The target is an Rrf2 family transcriptional regulator from the Nitrospinae/Tectomicrobia group.

Target sequence: MQVSKAGDYALRAVIFLSRQAPGRLATIGEIARAQQIPQAFLAKLMPMLIRGGVVNSVQGPKGGYRLARRPAEISFLDVLQAIEGPISLVTCQDDGGCCDFEPFCTMNEVFAEAQRRLAEFFRTTTFADLPVQPCCTVTDEKLKRGLAELLPAPALPQEKR

Starting minibinder sequence: GSALKIINKYEKRLKELGKNGEDNLNPDKLGLIVEDFSSDVSHSEEMENLMESKGIDLDKFYYYMYQAMQRVGSKTARKDIYRFLISLLKYLRQ

A model of the two together, with the target as the first chain:
Amino acid sequence: MQVSKAGDYALRAVIFLSRQAPGRLATIGEIARAQQIPQAFLAKLMPMLIRGGVVNSVQGPKGGYRLARRPAEISFLDVLQAIEGPISLVTCQDDGGCCDFEPFCTMNEVFAEAQRRLAEFFRTTTFADLPVQPCCTVTDEKLKRGLAELLPAPALPQEKR
Amino acid sequence: GSALKIINKYEKRLKELGKNGEDNLNPDKLGLIVEDFSSDVSHSEEMENLMESKGIDLDKFYYYMYQAMQRVGSKTARKDIYRFLISLLKYLRQ
Repeated sequence: MQVSKAGDYALRAVIFLSRQAPGRLATIGEIARAQQIPQAFLAKLMPMLIRGGVVNSVQGPKGGYRLARRPAEISFLDVLQAIEGPISLVTCQDDGGCCDFEPFCTMNEVFAEAQRRLAEFFRTTTFADLPVQPCCTVTDEKLKRGLAELLPAPALPQEKR
Repeated sequence: GSALKIINKYEKRLKELGKNGEDNLNPDKLGLIVEDFSSDVSHSEEMENLMESKGIDLDKFYYYMYQAMQRVGSKTARKDIYRFLISLLKYLRQ
């Protein structure tokens, strides 16, 4: 199972906000740049997160976005439901449908249990539970190469005219 | 402008950090410099425009600043981060 692009971007935005000082507001451009989210896409997600009670906005020249609740009070499930609605692995459980064939009903029992365990995990996992260090940190050598690639290839300084 | 103020501010902080040599870079202070610099850049349209005009990919810049903060505990990484920041600020001043 794969989290949607919208879910991924929404989770990144909320992670960023959860790591800000209490009460600090972040602009949409700041969030987008820090989390590598297309700003236009993020602009579509923020109203959904506001409607879901995850994020608040503040208007004005010093305005921006912040979490609506403390990180410990916001679960991964809160964010995913705000963006994607109820989580479902199987069609029969989405809208009260039933299986037409016995083999599909047997598979759906396994998927229903998997869905229940995933939903419970997301419900009990809050943005205060996140590791301090990201699990995908680069090596020292990759960091060195990445930093070097940010600048143009070394060249002699140009003479001032 | 705000871009020159940022450049001056962080050149001064890096000079103070490195006064006892690159083998003695304080990891906590370097981490704060990386974090504060990234934040100041993100809040300055003038600085971001300058960086983009000189060919710096801002998305990669923010990504590697975040990664740098995670690696400040490594002595080798601290030297590379420090040298990068000095080189970046010199490049932006040109």

Nothing was measured in a laboratory: every structure was predicted, and each effect was judged from the computed interface.

The first mutant carried Tyr66→Ala + Ser87→Ile, and the modelled interface stayed about the same. In the binder's helix 4, Tyr66 had hydrogen-bonded to target Arg19, whereas alanine only grazed target Phe16 and Ala34. In helix 5, the larger, nonpolar Ile87 settled against target Leu151, which serine had hardly reached. A loss at one site may have offset a gain at the other. The starting sequence remained the working design.

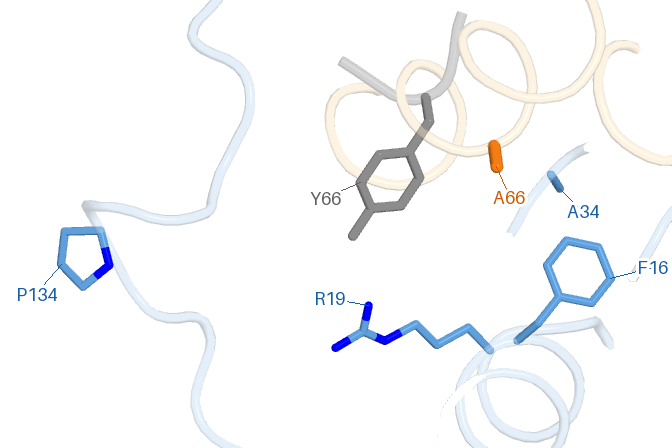
Tyr66→Ala is shown near target Phe16, Arg19 and Ala34, with the old side chain gray, the new one orange and target residues blue. These views use one predicted model apiece and draw its polar contacts as dashes; a bond that most other predictions lack is treated as absent in the text.

With Glu48→Ser + Gln70→Met, the modelled interface was essentially unchanged. Serine in binder helix 3 gave up the salt bridge from Glu48 to target Arg33. Methionine in helix 4 brushed target Val132 and Thr137, much as glutamine had. The salt bridge therefore seemed dispensable in this setting, and neither change was kept.

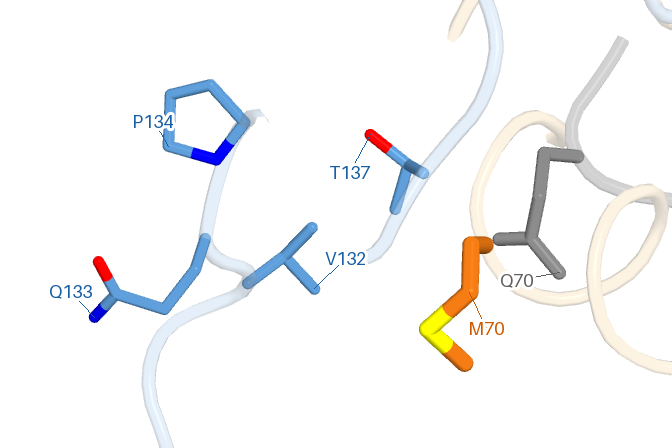
Gln70→Met is shown with target Val132, Gln133, Pro134 and Thr137.

Thr76→Phe + Leu88→Phe, both in binder helix 5, made the modelled interface deteriorate. The original threonine had lain at the edge of target Asp140, and the leucine at the edge of target Leu151. Larger side chains can sometimes fill such gaps, but this mutant could not be placed reliably on the target, so there were no new contacts to explain the result. Both changes were dropped.

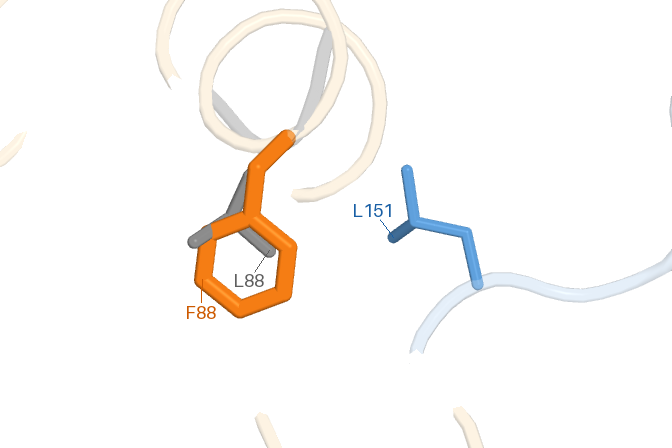
Leu88→Phe is shown beside target Leu151, with the mutant laid onto the earlier design's pose.

Glu35→Asn changed binder helix 2, and the modelled interface improved. Glutamate had made no lasting contact with the target. Asparagine, shorter and neutral, lay against target Arg24 and formed both side-chain and backbone hydrogen bonds with it, suggesting that a compact amide suited this target loop. Nearby, binder Ser38 gained a hydrogen bond to target Glu30. The improvement came even though binder Glu48 lost its salt bridge and binder Gln67 lost a hydrogen bond to the backbone of target Val138. This mutant became the working design.

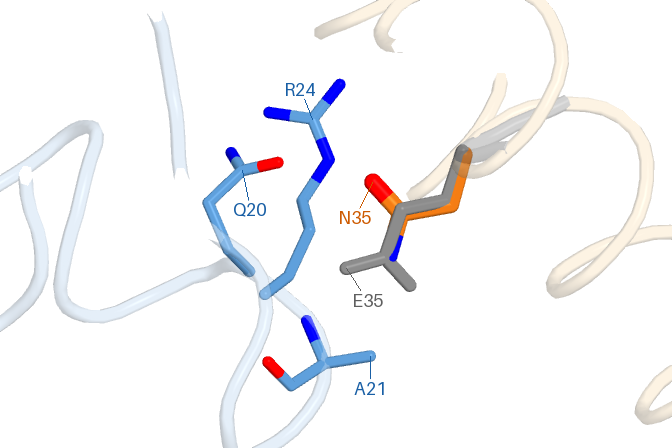
Glu35→Asn is shown with target Gln20, Ala21 and Arg24, with the old binder laid onto the new pose.

One turn along the same helix, Ser38→Arg caused the modelled interface to deteriorate sharply. In place of serine's hydrogen bond to target Glu30, arginine made a salt bridge there, leaned on target Phe16 and hydrogen-bonded to target Gln20. However, binder Asn35 lost its hydrogen bonds to target Arg24. The long side chain may have won its own contacts at its neighbour's expense, which is a reason to look beyond the changed residue. Ser38 stayed.

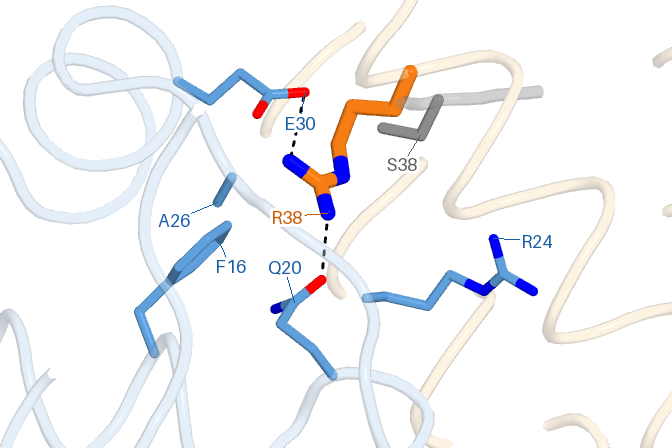
Ser38→Arg is shown among target Phe16, Gln20, Arg24 and Glu30.

The next mutant combined Asn35→Glu + Phe84→Asp, and the modelled interface deteriorated severely. No dependable arrangement of the complex emerged. The first change removed the asparagine that held target Arg24, undoing the earlier improvement. The second put a charge in binder helix 5 where phenylalanine had nestled among target Leu147, Leu150 and Leu151. Burying a carboxylate among leucines is usually costly and probably added to the damage, though it was not tested alone. The working design was retained.

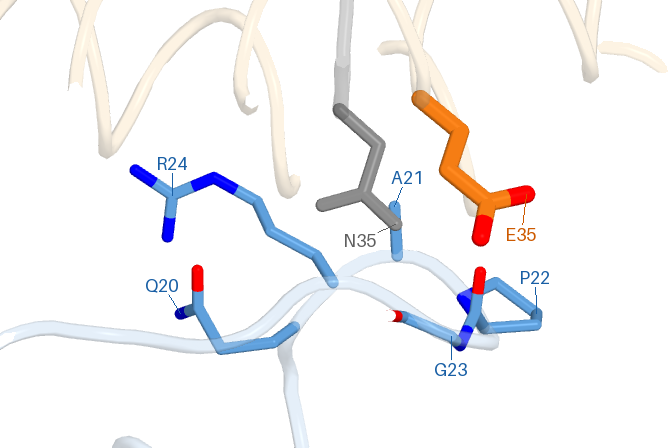
Asn35→Glu is shown beside the target stretch from Gln20 to Arg24.

After His43→Glu in binder helix 2, the modelled interface deteriorated. Histidine had rested against target Thr27 and Lys62 and hydrogen-bonded to the backbone of target Gly63. Glutamate kept no stable contact, despite the nearby lysine. This site appeared to favor a ring able to donate a hydrogen bond over a complementary charge, and His43 was left in place.

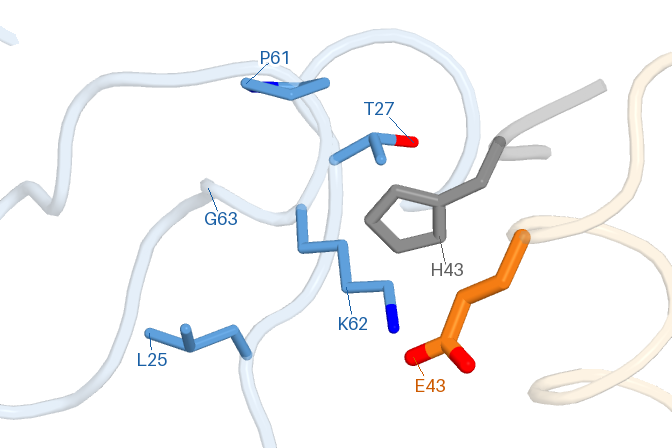
His43→Glu is shown with target Thr27, Lys62 and Gly63.

Ser38→Asp + Ser39→Lys altered adjacent residues in helix 2, and the modelled interface deteriorated greatly. Ser38 had hydrogen-bonded to target Glu30, while Ser39 had skimmed target Arg24, Leu25 and Glu30. Neither replacement held on to the target, the binder shifted, and its Asn35 came away from Arg24. Repulsion between aspartate and Glu30, or between lysine and Arg24, could have been responsible. The pair was discarded.

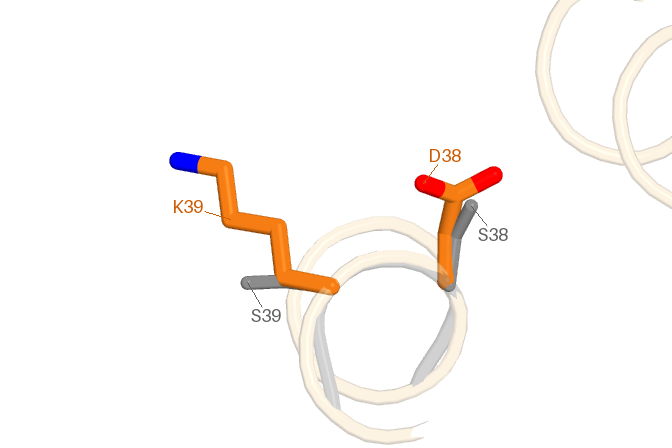
Ser38→Asp + Ser39→Lys is shown with the old binder laid onto the new pose.

Ser38→Val + His43→Glu brought a large deterioration in the modelled interface. The binder's position was too uncertain for new contacts to be read. Valine lacked the hydroxyl that serine had offered to target Glu30, and glutamate removed the ring that had met target Thr27 and Lys62. Because His43→Glu alone had done less harm, the valine probably contributed. Neither change was carried forward.

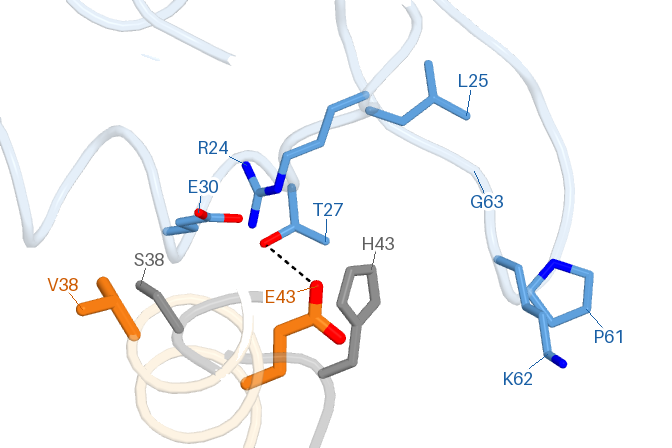
Ser38→Val + His43→Glu is shown with target Thr27, Glu30, Lys62 and Gly63.

With His43→Tyr + Tyr66→Phe, the modelled interface improved. Tyrosine at binder position 43 preserved the contacts with target Thr27 and Lys62 and the hydrogen bond to the Gly63 backbone, and also lay against that glycine. Phenylalanine at position 66 lost the hydrogen bond to target Arg19, but its ring still sat against target Phe16, Arg19 and Gln35. Elsewhere, binder Tyr64 reached target Leu143. Both changes conserved an aromatic ring, and neither could be credited separately. They entered the working design together.

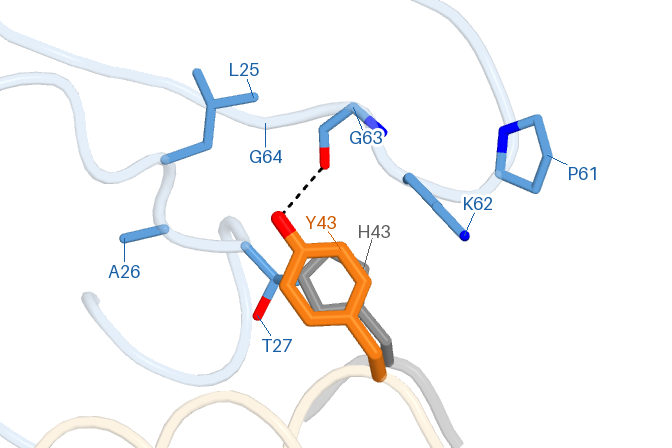
His43→Tyr is shown with target Thr27, Lys62 and Gly63.

In binder helix 4, Tyr62→Ala + Gln70→Glu made the modelled interface deteriorate steeply. Tyr62 had spread across target Glu30, Arg33 and Ala34, and alanine no longer reached Glu30. Glutamate at position 70 turned a hydrogen bond with target Arg19 into a salt bridge and touched target Thr137. Meanwhile, binder Tyr64 and Ala68 lost contact with target Leu143. Losing the broad aromatic surface may have outweighed the new charge pairing, although the two changes were not separated. Both were set aside.

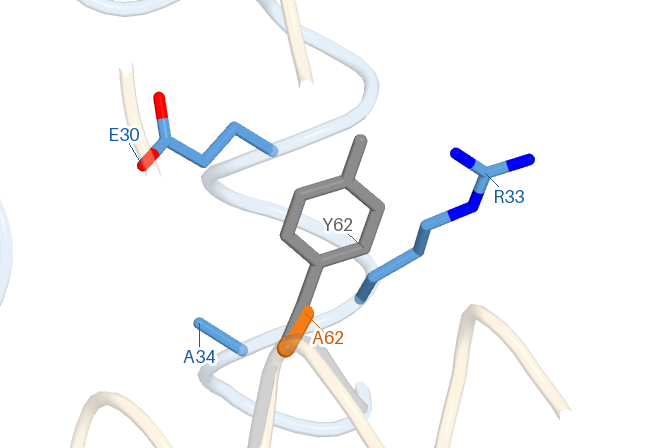
Tyr62→Ala is shown against target Glu30, Arg33 and Ala34.

When Asn35→Asp was made in helix 2, the modelled interface deteriorated. Aspartate, nearly the same shape as asparagine, stayed against target Arg24, kept the backbone hydrogen bond and replaced the side-chain hydrogen bond with a salt bridge. Farther away, binder Phe61 lost contact with target Leu150. The local contacts did not explain the decline, but both acidic residues tried here had now fared worse than the neutral amide. Asn35 was kept.

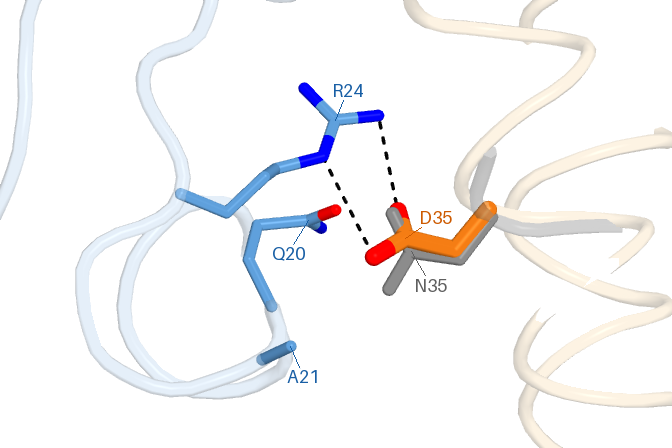
Asn35→Asp is shown with target Gln20, Ala21 and Arg24.

Gly31→Phe + Tyr43→His, both in binder helix 2, improved the modelled interface. Glycine had offered the target no regular contact, whereas phenylalanine reached target Ala21, and binder Ser39 now settled against Arg24 in the same target loop. The restored histidine lay on target Thr27 and Lys62 and hydrogen-bonded to the backbones of Lys62 and Gly63. The added nonpolar contact was a plausible source of the gain, but Phe31 was never tested alone. This mutant became the working design.

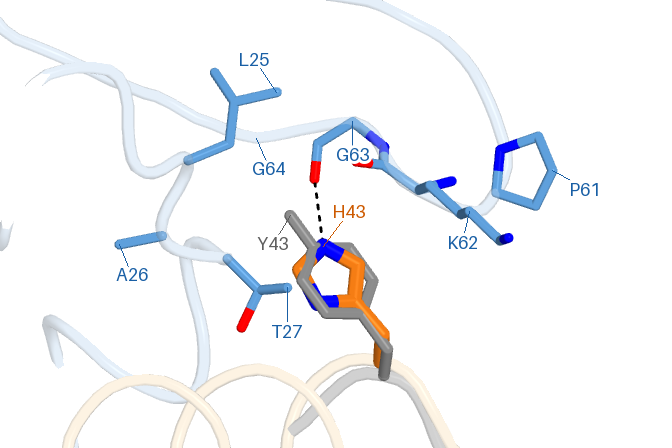
Tyr43→His is shown with target Thr27, Lys62 and Gly63.

For Asn35→Ile + Met65→Phe, the modelled interface deteriorated badly. The prediction gave no trustworthy placement, leaving only the old contacts as a guide. Asn35 had been hydrogen-bonding to target Gln20 and Arg24, something an isoleucine side chain could not do. Met65 in binder helix 4 had only grazed target Leu147, and a rigid ring there might have disturbed the packing. Either change could have been responsible, and neither was adopted.

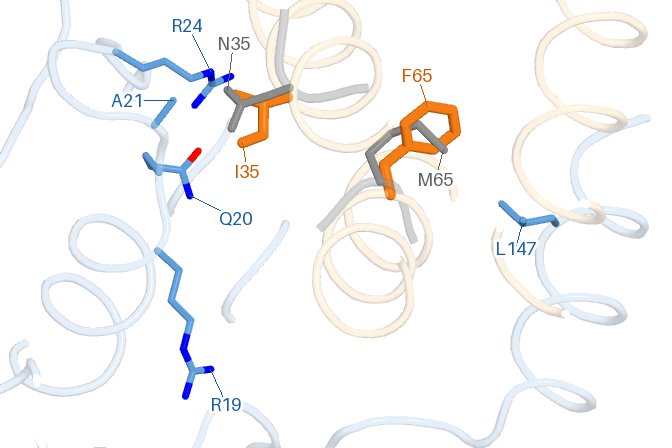
Asn35→Ile + Met65→Phe is shown with target Gln20, Arg24 and Leu147.

Phe66→Ile in helix 4 led the modelled interface to deteriorate. The ring had touched target Phe16, Arg19 and Gln35, but the branched isoleucine reached only Arg19. Hydrogen bonds from binder Ser38 to target Glu30 and from binder Gln70 to target Arg19 also disappeared. A flat ring seemed to fill this site better in the working design. Alanine had been tolerated here earlier, alongside Ser87→Ile, so the ring's value may have depended on the rest of the sequence. Phe66 remained.

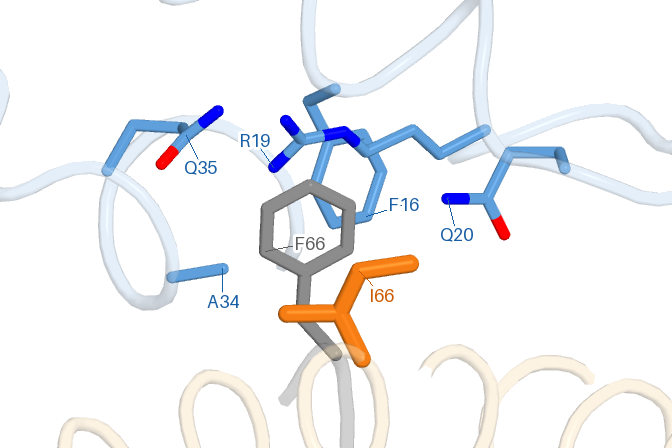
Phe66→Ile is shown among target Phe16, Arg19 and Gln35.

Leu58→Ile + Asp59→Glu changed neighbours in binder helix 4, and the modelled interface deteriorated sharply. Leu58 had pressed against target Arg33 while Asp59 formed a salt bridge with it. Neither replacement maintained a target contact, and binder Asn35 lost much of its hold on target Gln20 and Arg24. Both changes preserved chemical character, so branching or side-chain length probably mattered at one or both positions. The working design was left as it was.

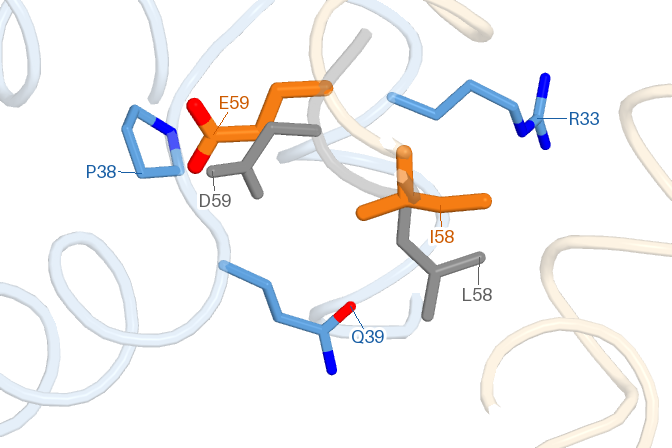
Leu58→Ile + Asp59→Glu is shown with target Arg33, Pro38 and Gln39.

The best design overall carried Gly31→Phe + Glu35→Asn + Tyr66→Phe, with position 43 back at its original histidine. Its modelled interface was greatly improved over the start and was predicted with confidence.

Final minibinder sequence: GSALKIINKYEKRLKELGKNGEDNLNPDKLFLIVNDFSSDVSHSEEMENLMESKGIDLDKFYYYMFQAMQRVGSKTARKDIYRFLISLLKYLRQ

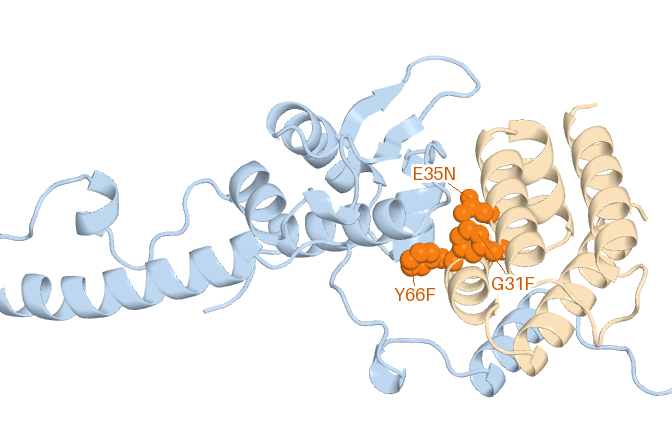
The whole final complex is shown with the target pale blue, the binder pale orange and the side chains that differ from the start as orange spheres.

Along binder helix 2, the predictions favored a neutral amide at position 35 for target Gln20 and Arg24, the only improvement traced to a single change. They also favored a small serine at 38 facing target Glu30, and a hydrogen-bonding ring, histidine or tyrosine, at 43 beside target Thr27, Lys62 and Gly63. Phenylalanine at 31, against target Ala21, was favored as part of a pair.

On binder helix 4, the preferred design held target Arg33 with Leu58, Asp59 and Tyr62, and set an aromatic ring at 66 against target Phe16, Arg19 and Gln35. Binder Phe61, Ile81, Phe84, Leu88 and Tyr91 covered the target's leucine-rich stretch from Leu143 to Leu151, while binder Arg71 and Ser74 engaged target Asp140, although most of these positions were never varied.

The predictions disfavored acidic residues at binder positions 35 and 43, arginine at 38 and isoleucine at 66. Paired changes also argued, less directly, against a charge at 84, a small residue at 62 and reshaping 58 and 59. Above all, they favored preserving the close fit around target Arg24 and Glu30 over simply adding salt bridges.